Nanobody substitutions against the replication protein A 14 kDa subunit

Target, the replication protein A 14 kDa subunit from Heteroscleromorpha: MDGPKTRVNFSMLPKHAGQYVCVVGKNLGVGPGGMTLSLETSDQQKMTAHFSKPQKDPLSAYVELVGKVGPDLSLQVERAVSFGSEFDLDAYNEVVQLSAQLPAIFPSSSY

Starting nanobody: QVQLQESGGGLVQAGGSLRLSCAASGRTFSLNSMGWFRKAPGKEREFVAAIRWSVDYIYYADSVKGRFAFSRDNAKNTVYLQMNSLKPEDTAVYYCVAKDRNAGGTLYYGENAYWGQGTQVTVSS

Predicted structure:
Amino acid sequence: MDGPKTRVNFSMLPKHAGQYVCVVGKNLGVGPGGMTLSLETSDQQKMTAHFSKPQKDPLSAYVELVGKVGPDLSLQVERAVSFGSEFDLDAYNEVVQLSAQLPAIFPSSSY
Amino acid sequence: QVQLQESGGGLVQAGGSLRLSCAASGRTFSLNSMGWFRKAPGKEREFVAAIRWSVDYIYYADSVKGRFAFSRDNAKNTVYLQMNSLKPEDTAVYYCVAKDRNAGGTLYYGENAYWGQGTQVTVSS
Repeated sequence: MDGPKTRVNFSMLPKHAGQYVCVVGKNLGVGPGGMTLSLETSDQQKMTAHFSKPQKDPLSAYVELVGKVGPDLSLQVERAVSFGSEFDLDAYNEVVQLSAQLPAIFPSSSY
Repeated sequence: QVQLQESGGGLVQAGGSLRLSCAASGRTFSLNSMGWFRKAPGKEREFVAAIRWSVDYIYYADSVKGRFAFSRDNAKNTVYLQMNSLKPEDTAVYYCVAKDRNAGGTLYYGENAYWGQGTQVTVSS
């Protein structure tokens, strides 16, 4: 699990079901017992992240989550990193959208 | 406020088929998910199938995958559940559920969702 993980927004999740991804978003709150987090993605979709253990430390307003995409497009989190109180989600969304298009943009480039 | 009206339940022999419908009315423009749960006597309610509108993604419980097919008619704000190869263990009250885009989370657990009144499905052996 230590290799690079594809950075995604919510619209990309169906193509990654059952796979590990990296999602950055706005922390909307931790649920009862610290076992879940509600996240607003960079494309303004709300999703649920599930932890295997209660979260001990508070997570910041913006977070990076690495985890496995569930069949309901939730995330089973393996690692969470706080990004602080400010983060440019619009810029992040542009980057992930462009990165998803790079193979499609260049696969037929036989120059 | 959203109202959900289920129909299409009934009695069917094992191996048979039924099609459930759920029509949504009211403030339906804010919904991002609709789906089905079921409740059998003496058991907890169980997720069956749902759609996430924003990504046109349909998902199923493992117990019904391959036998049940979810579909929708966006013009009528209606979703359907085609139930094939029915078994006695599919006997339950089937509930239509819907979730507002602002409620957060997934429909998989039924949290913060609108619920219909339910329709009985009985599968005899």

The site spans a target helix (Phe10, Ser11, Pro14), a strand (Gln45 to His50) and a turn leading into another strand (Pro71, Asp72, Leu73). The binder meets it with CDR2 and CDR3. Residues are numbered sequentially along each chain, not by an antibody scheme.

All structures and effects on binding here are computed, not measured. Each step is compared with the baseline, the best design up to that point, and its substitutions are carried forward only where stated.

1. Q: What does S54L/V55Y/Y109T do to the starting design? A: Predicted affinity falls sharply. In the baseline's CDR2, Ser54 hydrogen-bonds to target Gln45 and Val55 rests against target Phe10, Ser11 and Pro14, while Tyr109 in CDR3 meets target His50. The variant cannot be placed reliably on the target. Leucine cannot make serine's bond and tyrosine may crowd the helix, but the three effects cannot be separated.

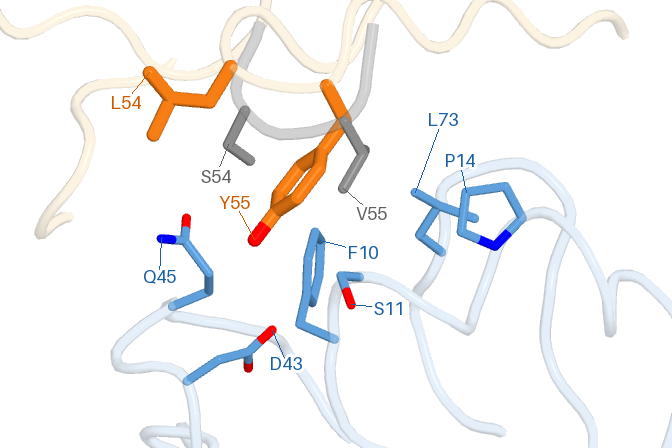
S54L and V55Y near target Phe10, Ser11, Pro14 and Gln45, with old side chains gray, new ones orange and target residues blue. In every panel, a dashed line is a polar contact in that particular model; the description keeps to bonds found in a majority of the models.

2. Q: How does Y109R, in CDR3, fare? A: Predicted affinity falls. Arginine lies against target His50, as the tyrosine does, so the contacts do not explain the loss from exchanging an aromatic ring for a flexible, charged chain in this baseline.

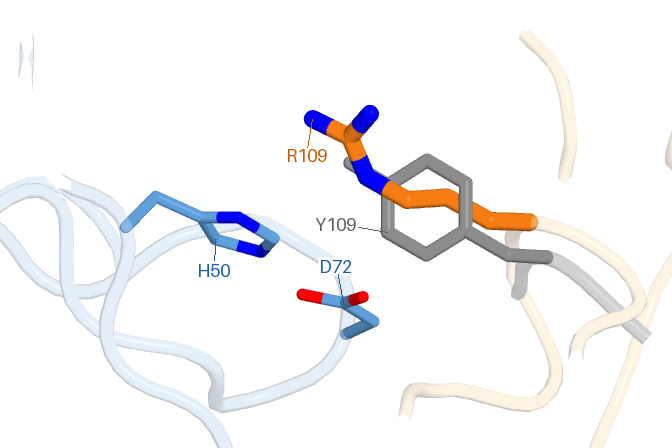
Y109R with target His50 and Asp72.

3. Q: What follows from T106Q in CDR3? A: The result is a fall in predicted affinity. Binder Thr106 sits against target Asp72 and hydrogen-bonds to it, whereas glutamine gives up both contacts and leans on target Thr48. Threonine's short reach probably places its hydroxyl well for the carboxylate, which the longer amide may overshoot.

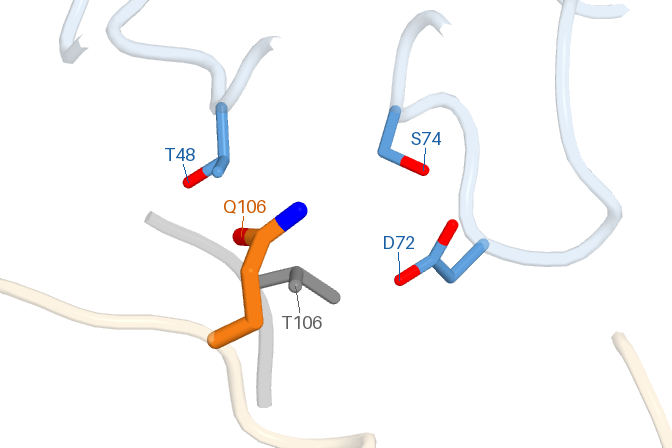
T106Q with target Thr48, Asp72 and Ser74.

4. Q: What happens with Y108G, also in CDR3? A: Predicted affinity falls. Binder Tyr108 covers target Asp72, but glycine makes no lasting contact. The change spreads: binder Thr106 lets go of target Asp72 and binder Tyr109 leaves target His50, although the backbone of binder Gly105 gains a hydrogen bond to target Ser38. Glycine's flexibility may allow the loop to rearrange.

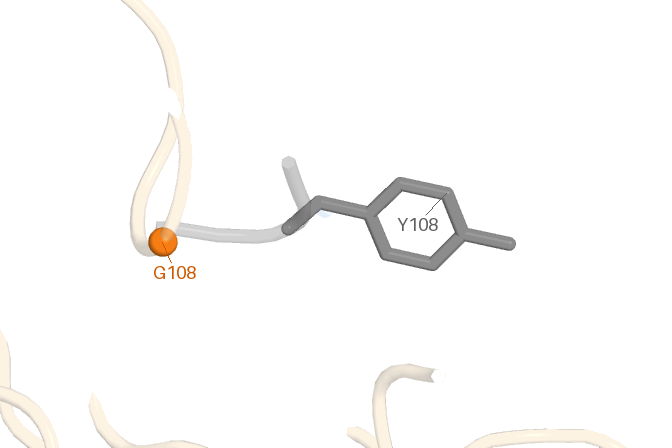
Y108G, with the old binder laid onto the new pose and no target residue near enough to draw.

5. Q: How does Y57F/Y59F/N102D compare with the baseline? A: There is a large fall in predicted affinity. In CDR2, Tyr57 lies on target Pro14 and Leu73 and hydrogen-bonds to the backbone of target Pro71, while Tyr59 covers target Pro71 and Asp72. Asn102 in CDR3 only grazes target Lys46. No dependable binding arrangement emerges for the variant. Phenylalanine lacks the hydroxyl for that backbone bond, a plausible cost, though the other two substitutions may contribute.

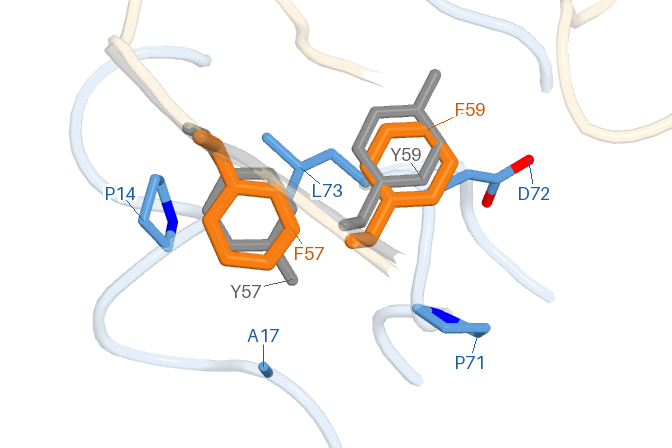
Y57F and Y59F with target Pro14, Pro71, Asp72 and Leu73.

6. Q: What is the effect of Y108F? A: Predicted affinity falls. The binder loses only a hydroxyl, and the ring still rests on target Asp72. A wholly nonpolar ring may be a poorer neighbour for a carboxylate, but the contacts show no clear cause.

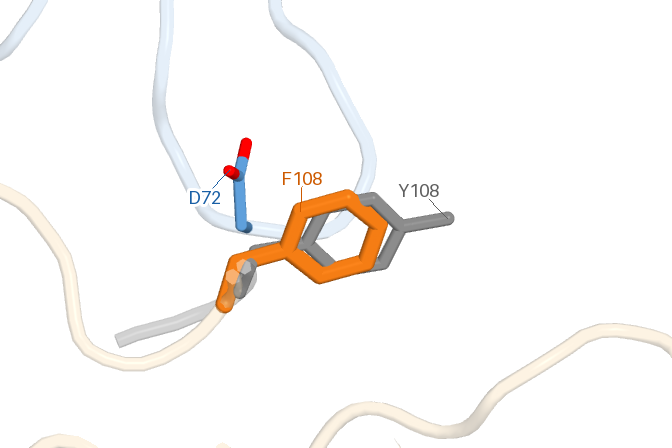
Y108F beside target Asp72.

7. Q: What does R52H do in CDR2? A: Predicted affinity falls steeply. Binder Arg52 lies against target Phe10 and hydrogen-bonds to target Gln45 and the backbone of target Lys46. With histidine, the binder's placement becomes uncertain. The short, polar ring probably cannot reach those bonding partners and offers little hydrophobic contact in return.

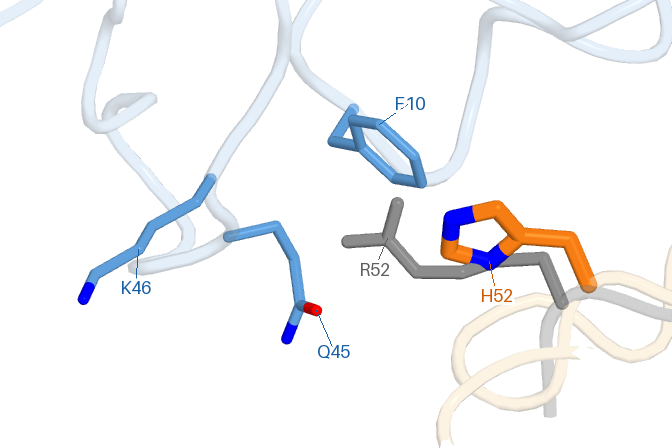
R52H with target Phe10, Gln45 and Lys46.

8. Q: And R52K at the same position? A: Here too predicted affinity falls steeply. No trustworthy pose replaces the one in which arginine engages target Phe10, Gln45 and Lys46. Lysine keeps the positive charge, so charge alone seems insufficient. It may bring a charged tip into the interface without the compensating bonds of arginine's broad guanidinium group.

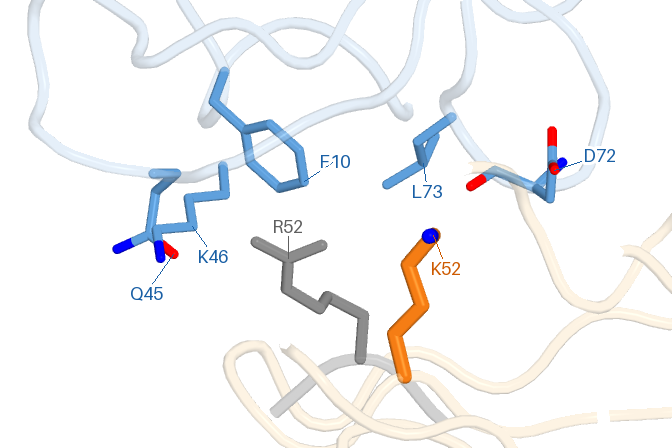
R52K with target Phe10, Gln45, Lys46, Asp72 and Leu73.

9. Q: What comes of S54K/Y57R/Y59M, all in CDR2? A: Predicted affinity falls a long way. The binder gives up the serine that bonds to target Gln45 and both rings that cover target Pro14, Pro71, Asp72 and Leu73, and its position is left unresolved. Flat aromatic faces generally suit prolines, and flexible chains may replace them poorly, but no single substitution can be blamed.

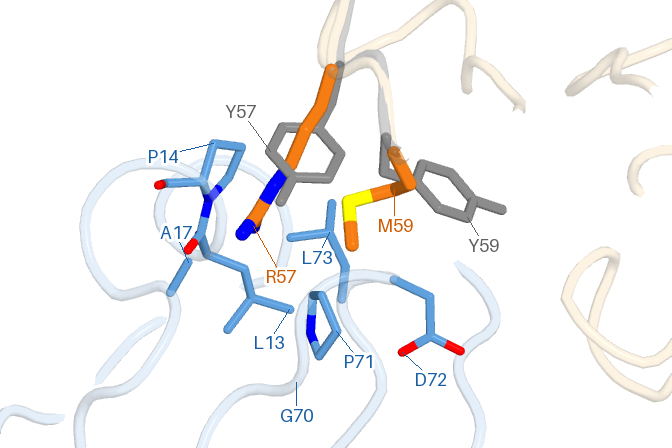
Y57R and Y59M laid onto the earlier design's pose, near target Pro14, Pro71, Asp72 and Leu73.

10. Q: How does the design respond to Y57S/Y59N/T106N? A: Its predicted affinity falls sharply. Small polar residues replace the two tyrosines spanning the target's helix and turn, and an amide replaces the threonine bonded to target Asp72. The resulting complex is too uncertain to read. Lost packing surface is a reasonable guess, entangled with the change at binder position 106.

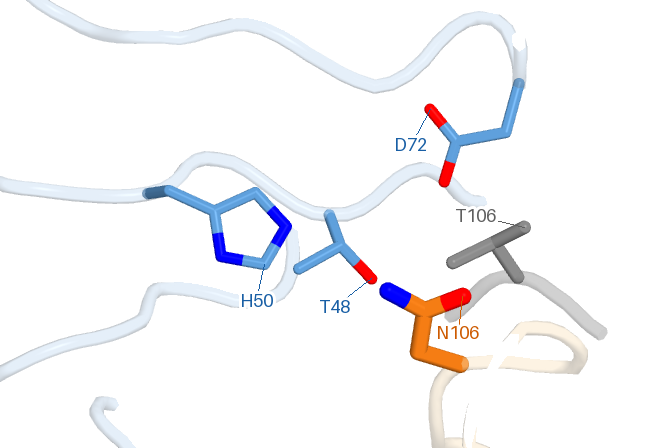
T106N laid onto the earlier design's pose, near target Thr48, His50 and Asp72.

11. Q: What does G104D do in CDR3? A: It brings a large fall in predicted affinity. Binder Gly104 has no persistent target contact, and the aspartate variant has no reliable pose, so contacts cannot explain this. One possibility is that a carboxylate, which is costly to strip of water, suits the nearby surface poorly.

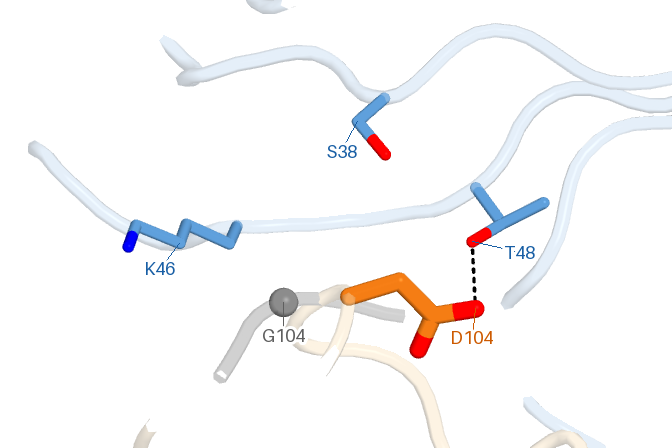
G104D with target Ser38, Lys46 and Thr48.

12. Q: What is the outcome of Y57R/G104D/G105A? A: Predicted affinity falls far below the baseline's. The ring of binder Tyr57 is removed from target Pro14 and Leu73, and two CDR3 glycines gain side chains, including Gly105, which just brushes target Thr48. The variant finds no convincing placement. G104D causes a large loss alone, so this says little about the other two.

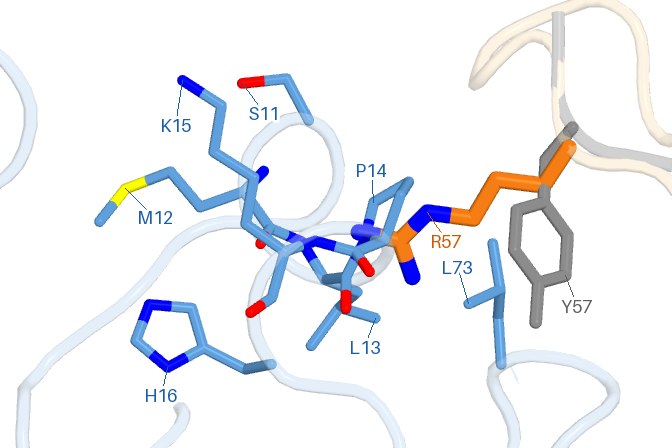
Y57R laid onto the earlier design's pose, near target Ser11, Pro14, Lys15 and Leu73.

13. Q: How does Y108H fare? A: Predicted affinity falls. Tyrosine's contact with target Asp72 gives way to a complex too doubtful for contacts to be assigned. Together with step 6, this suggests that an aromatic ring as such is not what binder position 108 needs.

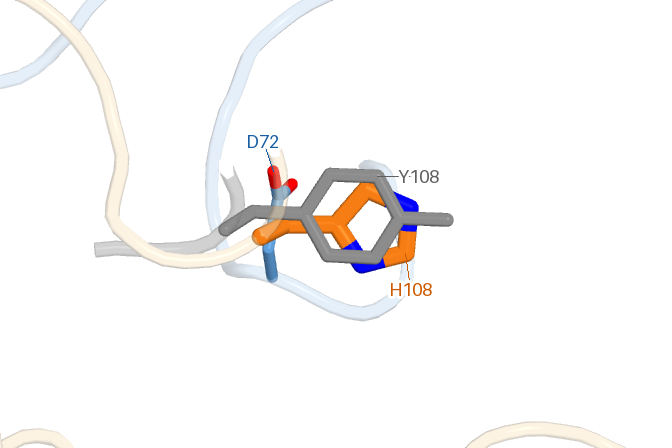
Y108H beside target Asp72.

14. Q: What about Y108A? A: Predicted affinity stays about level, and the baseline is retained. Alanine scarcely reaches target Asp72, so tyrosine's contact there appears dispensable. The contrast with glycine suggests that step 4 reflects backbone freedom more than the missing ring.

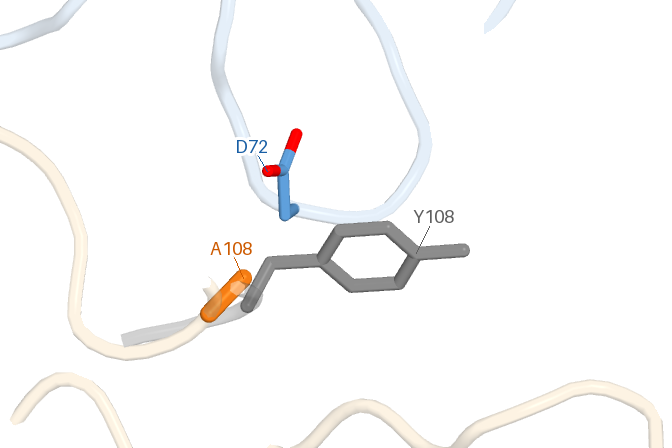
Y108A beside target Asp72.

15. Q: What results from Y57F/T106N/Y108K? A: Predicted affinity falls heavily. In the baseline all three binder residues meet the target's turn: Tyr57 bonds to the backbone of target Pro71, and Thr106 and Tyr108 contact target Asp72. The variant lacks a credible pose, even with a lysine that might pair with the aspartate. Removing two hydrogen-bonding hydroxyls could be responsible, though neither is isolated here.

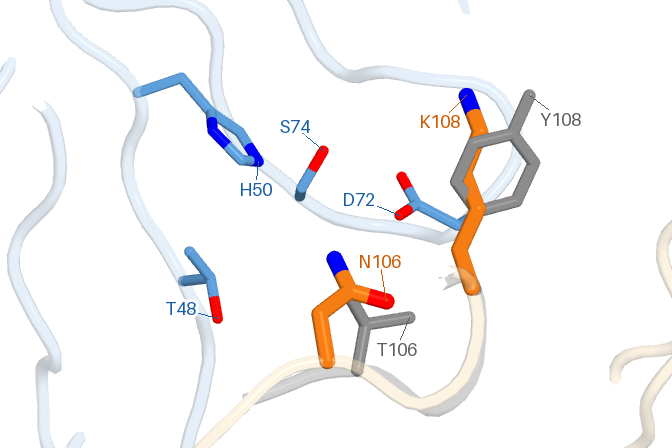
T106N and Y108K laid onto the earlier design's pose, near target Thr48, His50, Asp72 and Ser74.

16. Q: What happens with R52I/R101P/Y108M? A: Predicted affinity rises sharply, and this becomes the baseline. Binder Ile52 gives up arginine's bonds to target Gln45 and Lys46 but keeps target Phe10 and adds target Leu73, a hydrophobic pair suited to a branched aliphatic chain. In CDR3, Pro101 settles against target Lys46, which Arg101 only skims, and Met108 reaches target Pro71 as well as Asp72. Nonpolar packing may repay the lost bonds in a way histidine and lysine cannot, while proline may stiffen the loop and relieve repulsion between like charges. The gain belongs to the set, since none is tested alone.

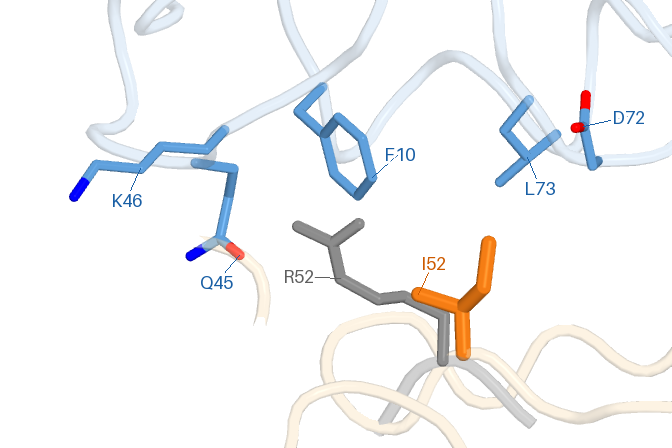
R52I with target Phe10, Gln45, Lys46, Asp72 and Leu73.

17. Q: What does Y109R do on this baseline? A: Predicted affinity rises, and the substitution is kept. Binder Tyr109 now makes only glancing contact with target His50, whereas arginine lies against it. In step 2 the same substitution displaces a tyrosine that is properly engaged, so there is probably less to lose here. A substitution's value can depend on the rest of the binder.

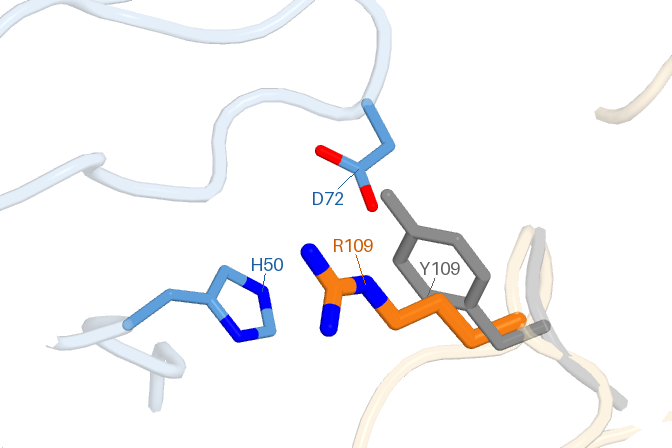
Y109R with target His50 and Asp72.

18. Q: What is the effect of G104F? A: There is a rise in predicted affinity, and Phe104 joins the baseline. Binder Gly104 hardly reaches target Ser38, while phenylalanine spreads across target Gly29, Val30, Gly31, Pro32 and Ser38. The target's glycines leave backbone accessible, which with valine and proline plausibly forms a shelf for a flat ring. Given the loss with aspartate on the earlier baseline, this position seems to favor an uncharged, nonpolar addition.

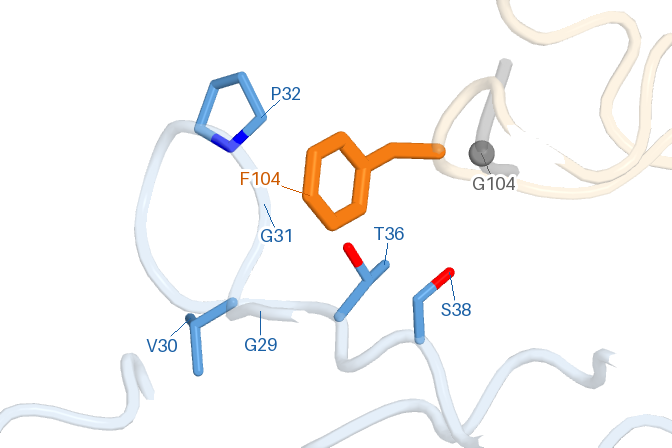
G104F with target Gly29, Val30, Gly31, Pro32 and Ser38.

The best design overall carries R52I/R101P/G104F/Y108M/Y109R. Its predicted affinity is far above that of the start, and its interface is modelled with confidence.

Final nanobody: QVQLQESGGGLVQAGGSLRLSCAASGRTFSLNSMGWFRKAPGKEREFVAAIIWSVDYIYYADSVKGRFAFSRDNAKNTVYLQMNSLKPEDTAVYYCVAKDPNAFGTLMRGENAYWGQGTQVTVSS

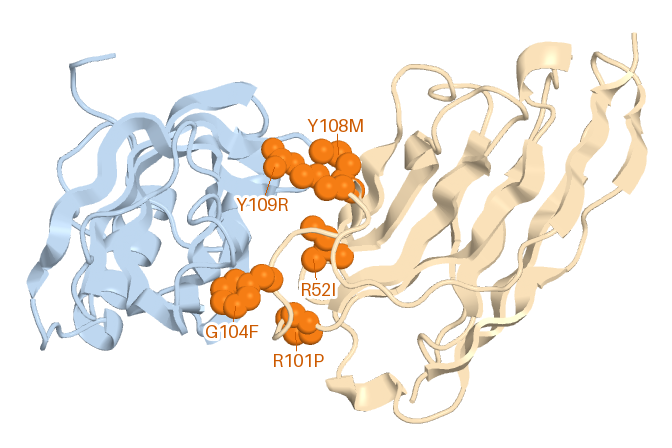
The whole final complex, with the target pale blue, the binder pale orange and side chains that differ from the start as orange spheres.

For this target, the predictions favor a largely nonpolar CDR2 edged with hydrogen bonds. Binder Ile52 and Val55 supply compact aliphatic chains for the target patch of Phe10, Pro14 and Leu73. Binder Tyr57 and Tyr59 lay rings on the target's prolines, with Tyr57 bonding to the backbone of target Pro71, and the small binder Ser54 bonds to target Gln45. Support for positions 54, 55, 57 and 59 comes only from contacts and combined substitutions.

In CDR3, they favor proline at 101 against target Lys46, an aromatic ring at 104 over target Gly29 to Pro32, threonine's short hydroxyl at 106 for target Asp72, and methionine at 108 across the target's turn. In that setting, binder Arg109 both contacts and hydrogen-bonds to target His50. Binder Asn102 and the Gly105 backbone add bonds to target Lys46 and Thr48, respectively.

The predictions disfavor histidine or lysine at binder position 52, aspartate at 104, glutamine at 106, and glycine, phenylalanine or histidine at 108. They also argue against Arg109 in the otherwise unchanged starting design, and against every tested combination that replaces Tyr57 or Tyr59.